The binder covered a mostly helical surface on tRNA-specific adenosine deaminase from the Terrabacteria group. There, helices from the two ends of the chain and an adjoining loop presented aromatic and aliphatic side chains among asparagines, glutamates and lysines.

Target sequence: MNNNDDFYYMNEALKEAYKAYRADEVPVGCVIVHNGKIIARAHNKRQKKHDVFGHAEIVAIKKATKRLHSWILDEATMYVTLEPCLMCAGSILQSRIKKLVYATCEQKFGVIESKMQIFNNQSIFNHSVEVVSGIFKLEASELLKEYFKQKRKSKIKKKK

Starting binder, a nanobody (VHH): EVQLVESGGRLVRTGGSLRLSCAASGRTSDIIREGWFRQAPGKEREVVAAIILSIDFRWHADFVKGRFTISRDNAKNTVYLQMNSLKPEDTAVYYCAARLMFDSSEDEQYWGQGTQVTVSS

Here is the predicted structure of the unmutated complex.
């Protein structure tokens, strides 16, 4: 796929992130592309204490593997608006996703570039993941910042 | 292939209000994001407000704290910045910027020539 395709698919992931935003969930969106077609769309689900697995990447992988009737996604590209955490990075590796494109960094929990470079540890993994970052970085980061700003205001108002 | 033309900048007194306009022409159907940036003398350019057109999401920098409001008239391909409760610190050249969906560069965006806003004490 060329750079124009990456912009198109990241915009689709951003639309999924906005669905999460409107649903009062952390606004992370994800699409998985195979053979030039979106085979899964997902966003963060209700993440409160009841669904540790409700991350956009996990939901998207589940949908994609079901659609392809396979746990292997080795010709698929994942587009996600936020740098994956350790759990999601493990799922990307286990599903053998070929390429990861993410918009903005997750400085506390991101394991692709921020806290660690988990995909560079070839002695543990028999699969490599091509990584591209920064597409729609400002747009994804501002949506996240606005979500958390509103959550802080709501907590302050409830205490009063 | 997108042209952006700002207007509305002028001298206003502290506490005053001003509305900036940015008219877009050319490949306007490809615009994914429009925004306002500003640059004061001796300072780096900073983002003031933006709108992501595909989702109609609007955000504003903390330093404008509800004093400025971004809006858009889709029929006119024009984005506005309503500036209220102006302070001398708001004195700057204000730039409109747009990012297009299918541009070849991830960092590329189009800029207007800027409009001067001066807030007197």
């Amino acid at each position: 796929m060329n750079n124009n395709d990456d912009f198109y698919y990241m915009n689709e992931a951003l639309k999924e992130a906005y669905k999460a935003y409107r649903a009062d969930e952390v606004p992370v969106g994800c699409v998985i592309v195979h053979n030039g077609k979106i085979i899964a769309r997902a966003h963060n689900k209700r993440q409160k204490k009841h669904d540790v697995f409700g991350h956009a990447e996990i939901v998207a992988i589940k949908k994609a593997t079901k659609r392809l009737h396979s746990w292997i996604l080795d010709e698929a590209t994942m587009y996600v608006t936020l740098e994956p955490c350790l759990m999601c990075a493990g799922s990307i590796l286990q599903s053998r996703i070929k390429k990861l494109v993410y918009a903005t960094c997750e400085q506390k929990f991101g394991v692709i570039e921020s806290k660690m470079q988990i995909f560079n540890n070839q002695s543990i993994f028999n699969h490599s993941v091509e990584v591209v970052s920064g597409i729609f970085k400002l747009e994804a980061s501002e949506l996240l910042k606005e979500y958390f700003k509103q959550k802080r205001k709501s907590k302050i108002k409830k205490k009063k | 292939e997108v042209q952006l033309v700002e207007s509305g900048g002028r001298l206003v007194r502290t506490g005053g209000s001003l509305r900036l306009s940015c008219a877009a022409s050319g490949r306007t159907s490809d615009i994914i994001r429009e925004g306002w940036f500003r640059q004061a003398p001796g300072k780096e350019r900073e983002v003031v407000a933006a709108i992501i057109l595909s989702i109609d999401f609007r955000w504003h920098a903390d330093f404008v704290k509800g004093r400025f409001t971004i809006s858009r008239d889709n029929a006119k391909n024009t984005v506005y910045l309503q500036m209220n409760s102006l302070k001398p610190e708001d004195t700057a050249v204000y730039y409109c910027a747009a990012r297009l969906m299918f541009d070849s560069s991830e960092d590329e965006q189009y800029w207007g020539q800027g409009t001067q806003v001066t807030v007197s004490s």

Residues were numbered sequentially along each chain, not by an antibody scheme. All structures were computed and every effect came from comparing predicted interfaces, so nothing was measured.

## Variant 1: position 104

Arginine in place of Ser104, in CDR3, was predicted to boost binding and was carried forward. Serine had only grazed target Asn3, whereas the longer arginine lay against both Asn3 and Phe7, so reach probably helped. Binder Arg33 also gained a salt bridge to target Glu142.

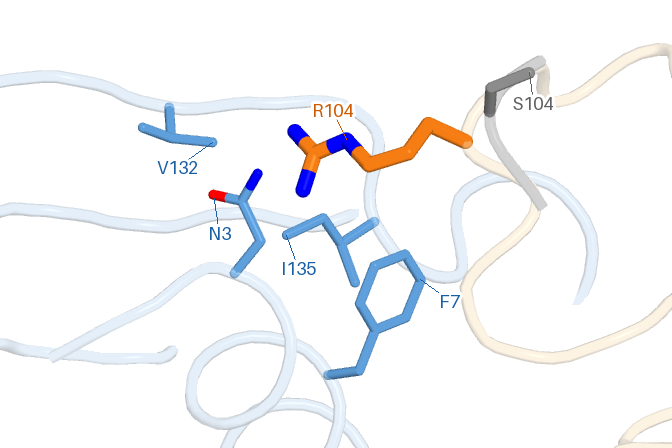
Arginine (orange) in place of Ser104 (gray, overlaid on the new pose), with target Asn3 and Phe7 in blue. In every panel, a dashed line is a polar contact in that particular model; the text counts only contacts that most of the models share.

## Variant 2: positions 52 and 59

Aspartate in place of Ile52 and histidine in place of Trp59, both in CDR2, were strongly disfavored by the calculation. The original residues had rested on target Glu139 and Glu146, respectively. No reliable pose emerged, but a carboxylate beside Glu139 may have been repelled.

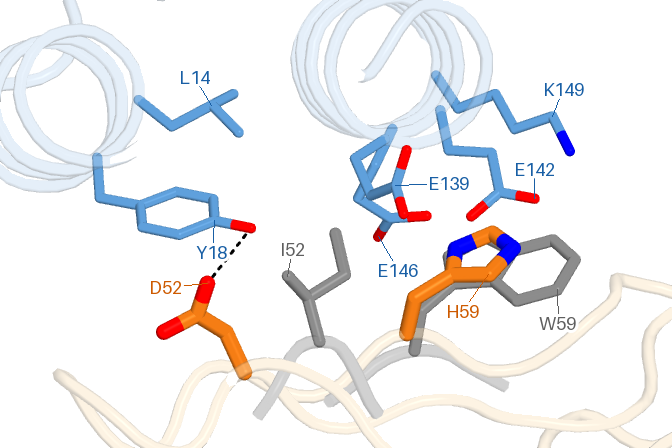
Aspartate in place of Ile52 and histidine in place of Trp59, with target Glu139 and Glu146.

## Variant 3: position 55

Lysine in place of Ile55, in CDR2, was expected to reduce affinity sharply. Isoleucine had nestled against target Leu14, Lys15 and Tyr18. The variant's placement was uncertain, but a positive charge plausibly suited neither that nonpolar contact nor the neighboring Lys15.

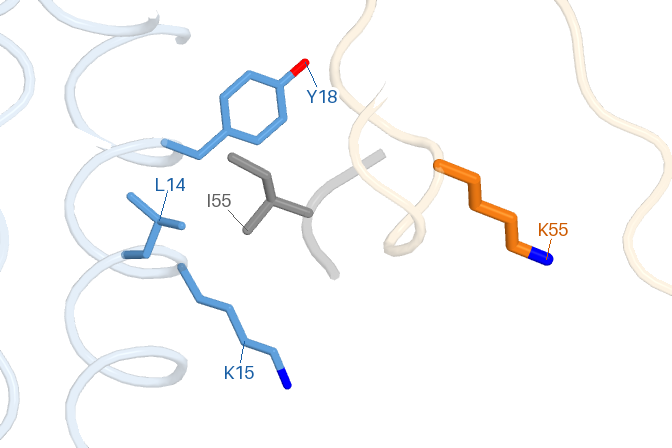
Lysine in place of Ile55, overlaid on the earlier pose, with target Leu14, Lys15 and Tyr18.

## Variant 4: position 57

With methionine in place of Phe57, in CDR2, binding was predicted to diminish greatly. The ring had sat among target Tyr18, Tyr21, Leu143 and Glu146, spanning both helices. The variant could not be docked with confidence; perhaps a flexible chain replaced the flat ring poorly.

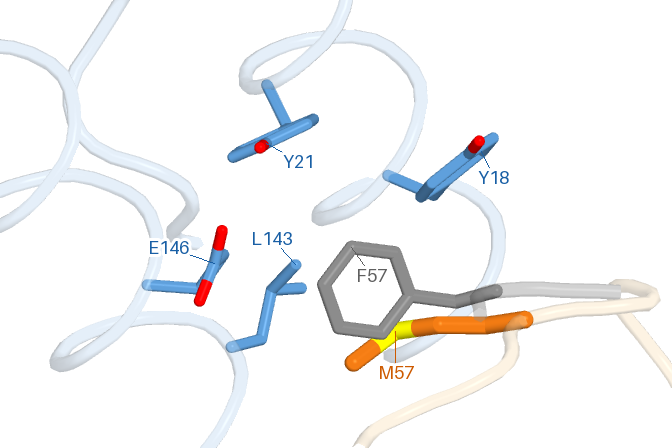
Methionine in place of Phe57, with target Tyr18, Tyr21 and Leu143.

## Variant 5: position 57

The calculation judged tryptophan in place of Phe57 far less favorable than the best design so far. No dependable pose was found. Aromatic character alone seemed insufficient, and the larger indole may not have fitted between target Tyr18, Tyr21 and Leu143.

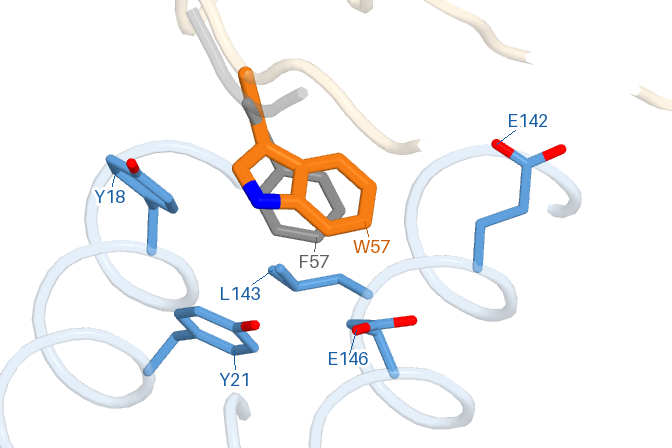
Tryptophan in place of Phe57, with target Tyr18, Tyr21 and Leu143.

## Variant 6: positions 32 and 102

Phenylalanine in place of Ile32 (CDR1) and tyrosine in place of Phe102 (CDR3) were together expected to enhance affinity, and both were kept. Phe32 retained the contact with target Phe136 and extended to Glu139, while Tyr102 stayed on target Asn4 and Phe7. Pairing aromatic rings may have helped, though neither mutation was tested alone. The salt bridge from binder Arg33 moved from target Glu142 to Glu139.

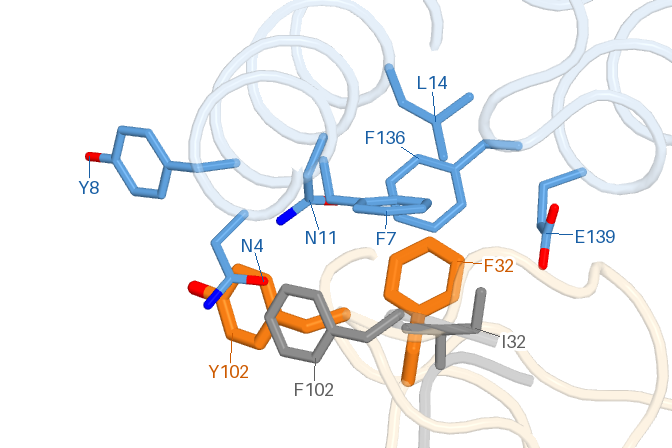
Phenylalanine in place of Ile32 and tyrosine in place of Phe102, with target Asn4, Phe7, Phe136 and Glu139.

## Variant 7: position 59

Tyrosine in place of Trp59 was favored by the calculation and joined the best design so far. Tryptophan had covered target Leu138, Glu142 and Glu146, while tyrosine met only Glu142. The smaller ring may have let its neighbors settle, since binder Phe32 reached target Asn11 and binder Arg33 regained target Leu138.

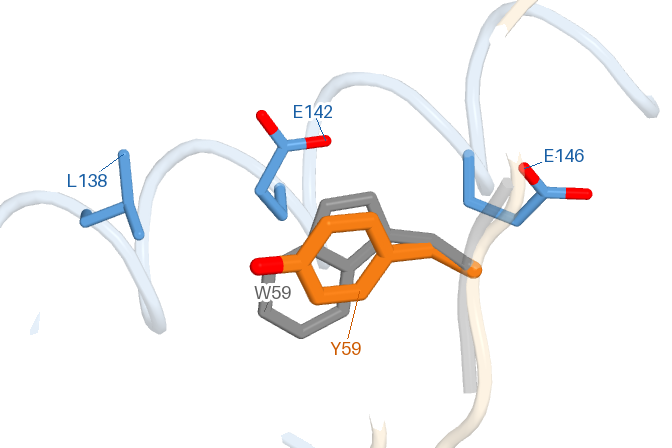
Tyrosine in place of Trp59, with target Leu138, Glu142 and Glu146.

## Variant 8: positions 57 and 106

Methionine in place of Phe57, with tyrosine in place of Glu106 in CDR3, was predicted to diminish binding severely. Glu106 had only brushed target Lys137 and Leu138, and the new contacts could not be trusted. Losing the ring at 57 was probably enough, given methionine's earlier result alone.

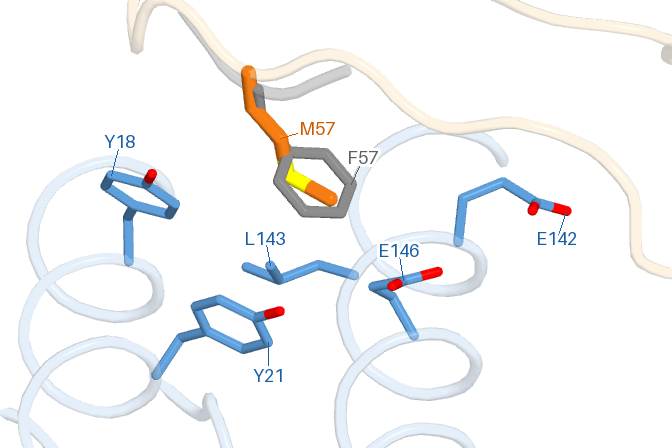
Methionine in place of Phe57, with target Tyr18, Tyr21 and Glu146.

## Variant 9: positions 57 and 103

Valine in place of Phe57 and glutamate in place of Asp103 (CDR3) were heavily disfavored. Valine still touched target Tyr18 and Leu143 but fell short of Tyr21 and Glu146, the likelier cause. Either acid at 103 merely skimmed target Phe7, with which binder Tyr102 lost contact.

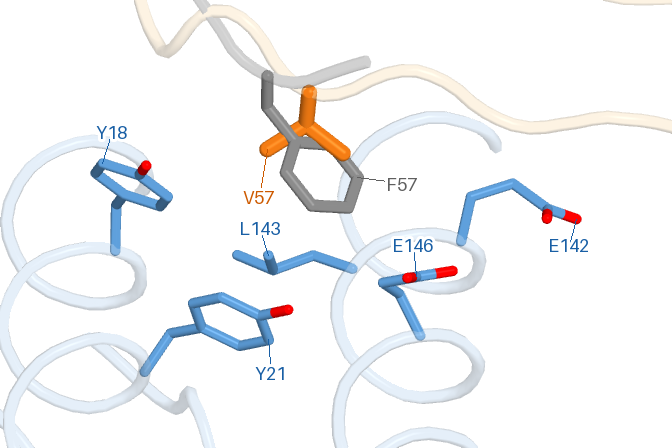
Valine in place of Phe57, with target Tyr18, Tyr21, Leu143 and Glu146.

## Variant 10: positions 54 and 56

In CDR2, threonine in place of Ser54 and leucine in place of Asp56 were expected to reduce affinity substantially. Threonine preserved serine's hydrogen bond to target Asn11 and added packing there, while binder Phe32 lost that contact. Position 56 remained at the fringe of target Tyr18. These modest shifts did not explain so large an effect.

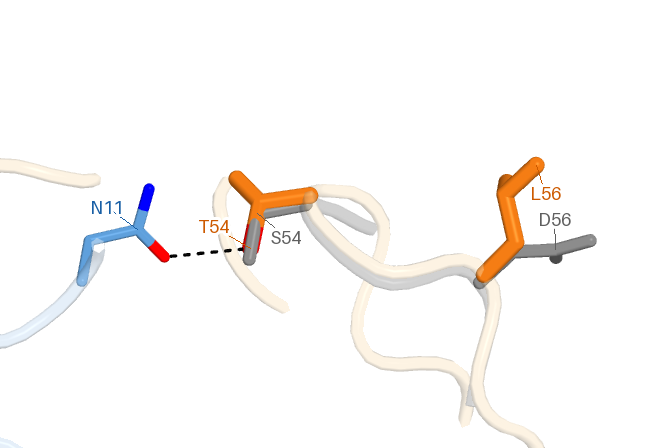
Threonine in place of Ser54 and leucine in place of Asp56, with target Asn11.

## Variant 11: positions 33 and 59

With serine in place of Arg33 (CDR1) and phenylalanine in place of Tyr59, predicted binding diminished steeply. Arginine's salt bridge to target Glu139 became a hydrogen bond, and its contact with Leu138 disappeared. Phe59 touched target Leu138 as well as Glu142, and binder Tyr102 left target Phe7. The cost could not be assigned to either mutation.

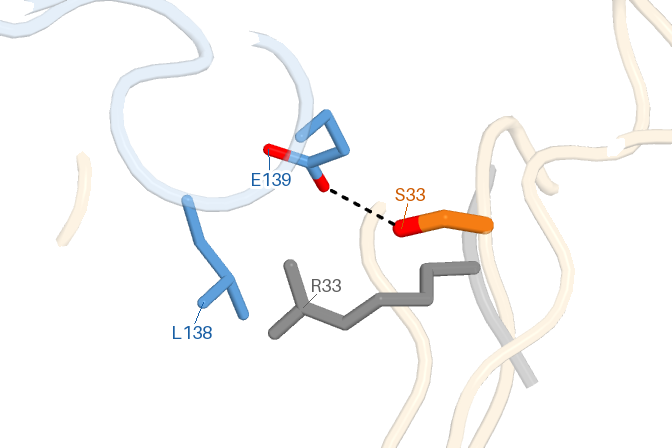
Serine in place of Arg33, with target Leu138 and Glu139.

## Variant 12: positions 33 and 99

Lysine in place of Arg33, plus threonine in place of Arg99 in CDR3, was strongly disfavored. Lysine maintained the salt bridge to target Glu139 but not the contact with Leu138. Thr99 made no lasting contact, whereas arginine had lain on target Phe136 and paired with Glu139. That double loss plausibly mattered more.

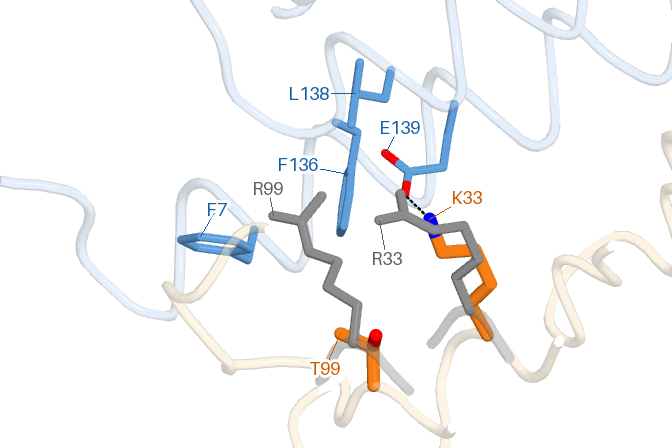
Lysine in place of Arg33 and threonine in place of Arg99, with target Phe136, Leu138 and Glu139.

## Variant 13: positions 33 and 102

Methionine in place of Arg33 and threonine in place of Tyr102 were expected to reduce affinity greatly. No convincing pose was obtained. The pair removed both a charge facing target Glu139 and a ring covering target Asn4 and Phe7, and either could have contributed.

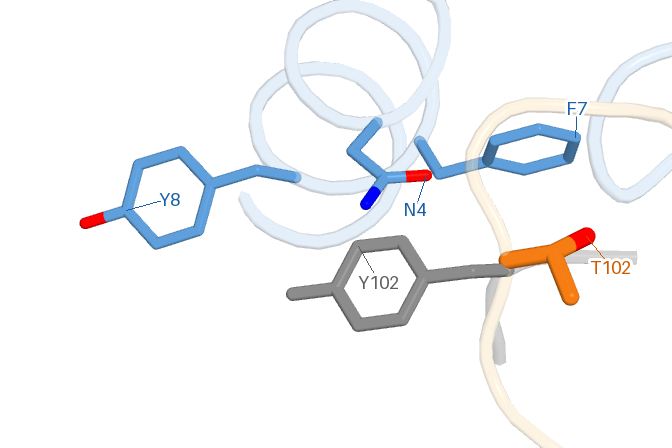
Threonine in place of Tyr102, overlaid on the earlier pose, with target Asn4, Phe7 and Tyr8.

## Variant 14: positions 32 and 106

Serine in place of both Phe32 and Glu106 was predicted to diminish binding. Ser32 still touched target Phe136 and hydrogen-bonded to Glu139 but no longer reached Asn11, suggesting that the ring's bulk was useful. Ser106 lost a marginal contact with target Lys137 and Leu138, and binder Arg33 switched from target Glu139 to Glu142.

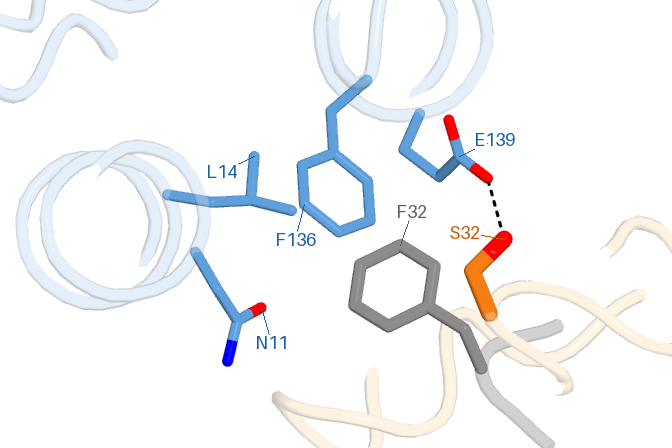
Serine in place of Phe32, with target Asn11, Phe136 and Glu139.

## Variant 15: positions 33 and 108

Threonine in place of Arg33 and phenylalanine in place of Glu108 (CDR3) were expected to enhance affinity, and both were retained. Threonine traded the salt bridge to target Glu139 for a hydrogen bond. Glu108 had lacked a stable partner, but phenylalanine covered target Leu138, which binder Arg33 had vacated. This hydrophobic contact, and one less acid near an acidic surface, may have outweighed the lost bridge. Binder Arg99 also shifted from target Phe136 to Leu138.

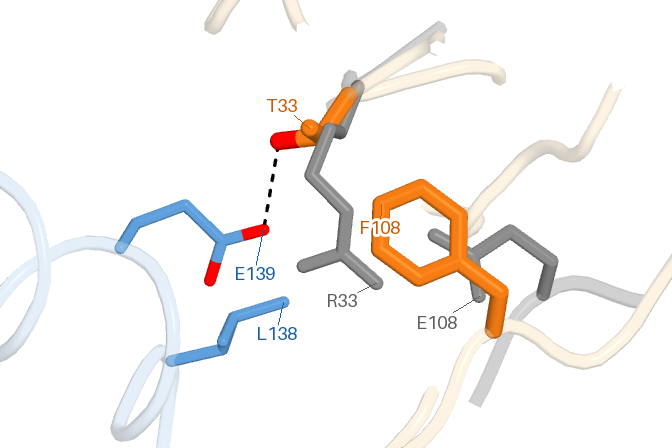
Threonine in place of Arg33 and phenylalanine in place of Glu108, with target Leu138 and Glu139.

## Variant 16: positions 59 and 101

Tryptophan in place of Tyr59 and phenylalanine in place of Met101 (CDR3) left predicted affinity essentially unchanged and were not adopted. Trp59 added a hydrogen bond to target Glu142 and contact with Glu146. Phe101 spread beyond methionine's partner, target Phe7, to Tyr8, Asn11 and Phe136. Since tyrosine had earlier outperformed tryptophan at 59, the mutations may have offset each other.

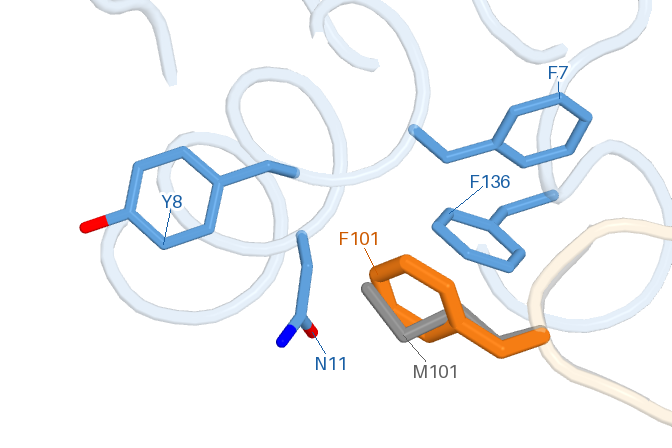
Phenylalanine in place of Met101, with target Phe7, Tyr8, Asn11 and Phe136.

## What the predictions favored

Variant 15 was the best overall and was predicted to bind far better than the start. It carried the new residues Phe32, Thr33, Tyr59, Tyr102, Arg104 and Phe108.

Final sequence: EVQLVESGGRLVRTGGSLRLSCAASGRTSDIFTEGWFRQAPGKEREVVAAIILSIDFRYHADFVKGRFTISRDNAKNTVYLQMNSLKPEDTAVYYCAARLMYDRSEDFQYWGQGTQVTVSS

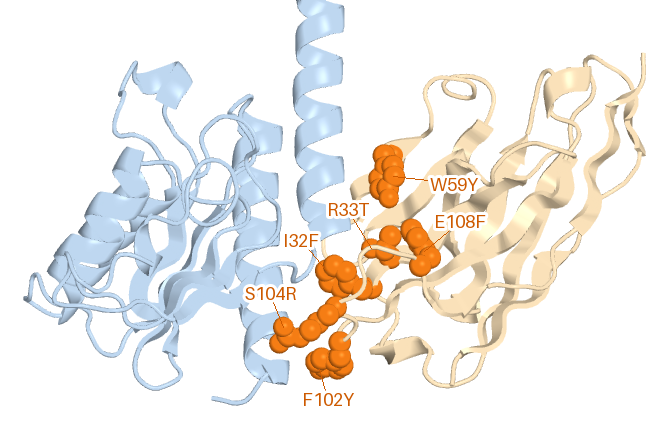
The final complex, with the target pale blue, the binder pale orange and the mutated side chains as orange spheres.

The predictions favored a nonpolar center, with binder Phe57 among target Tyr18, Tyr21 and Leu143, binder Ile55 on target Leu14, and binder rings at 32 and 108 over target Phe136 and Leu138. Target Glu139 was served by packing from binder Ile52, a salt bridge from Arg99 and a hydrogen bond from Thr33; charge at 33 was dispensable when threonine came with Phe108. Around these, the preferred binder had tyrosine at 59, a small hydrogen-bonding serine at 54, and the large Tyr102 and Arg104 on target Phe7.

The calculation argued against methionine, valine or tryptophan at binder position 57 and lysine at 55. Less certainly, because the mutations came in pairs, it disfavored an acid at 52 and short side chains at 32, 99 and 102. Extra contacts alone did not ensure better predicted binding.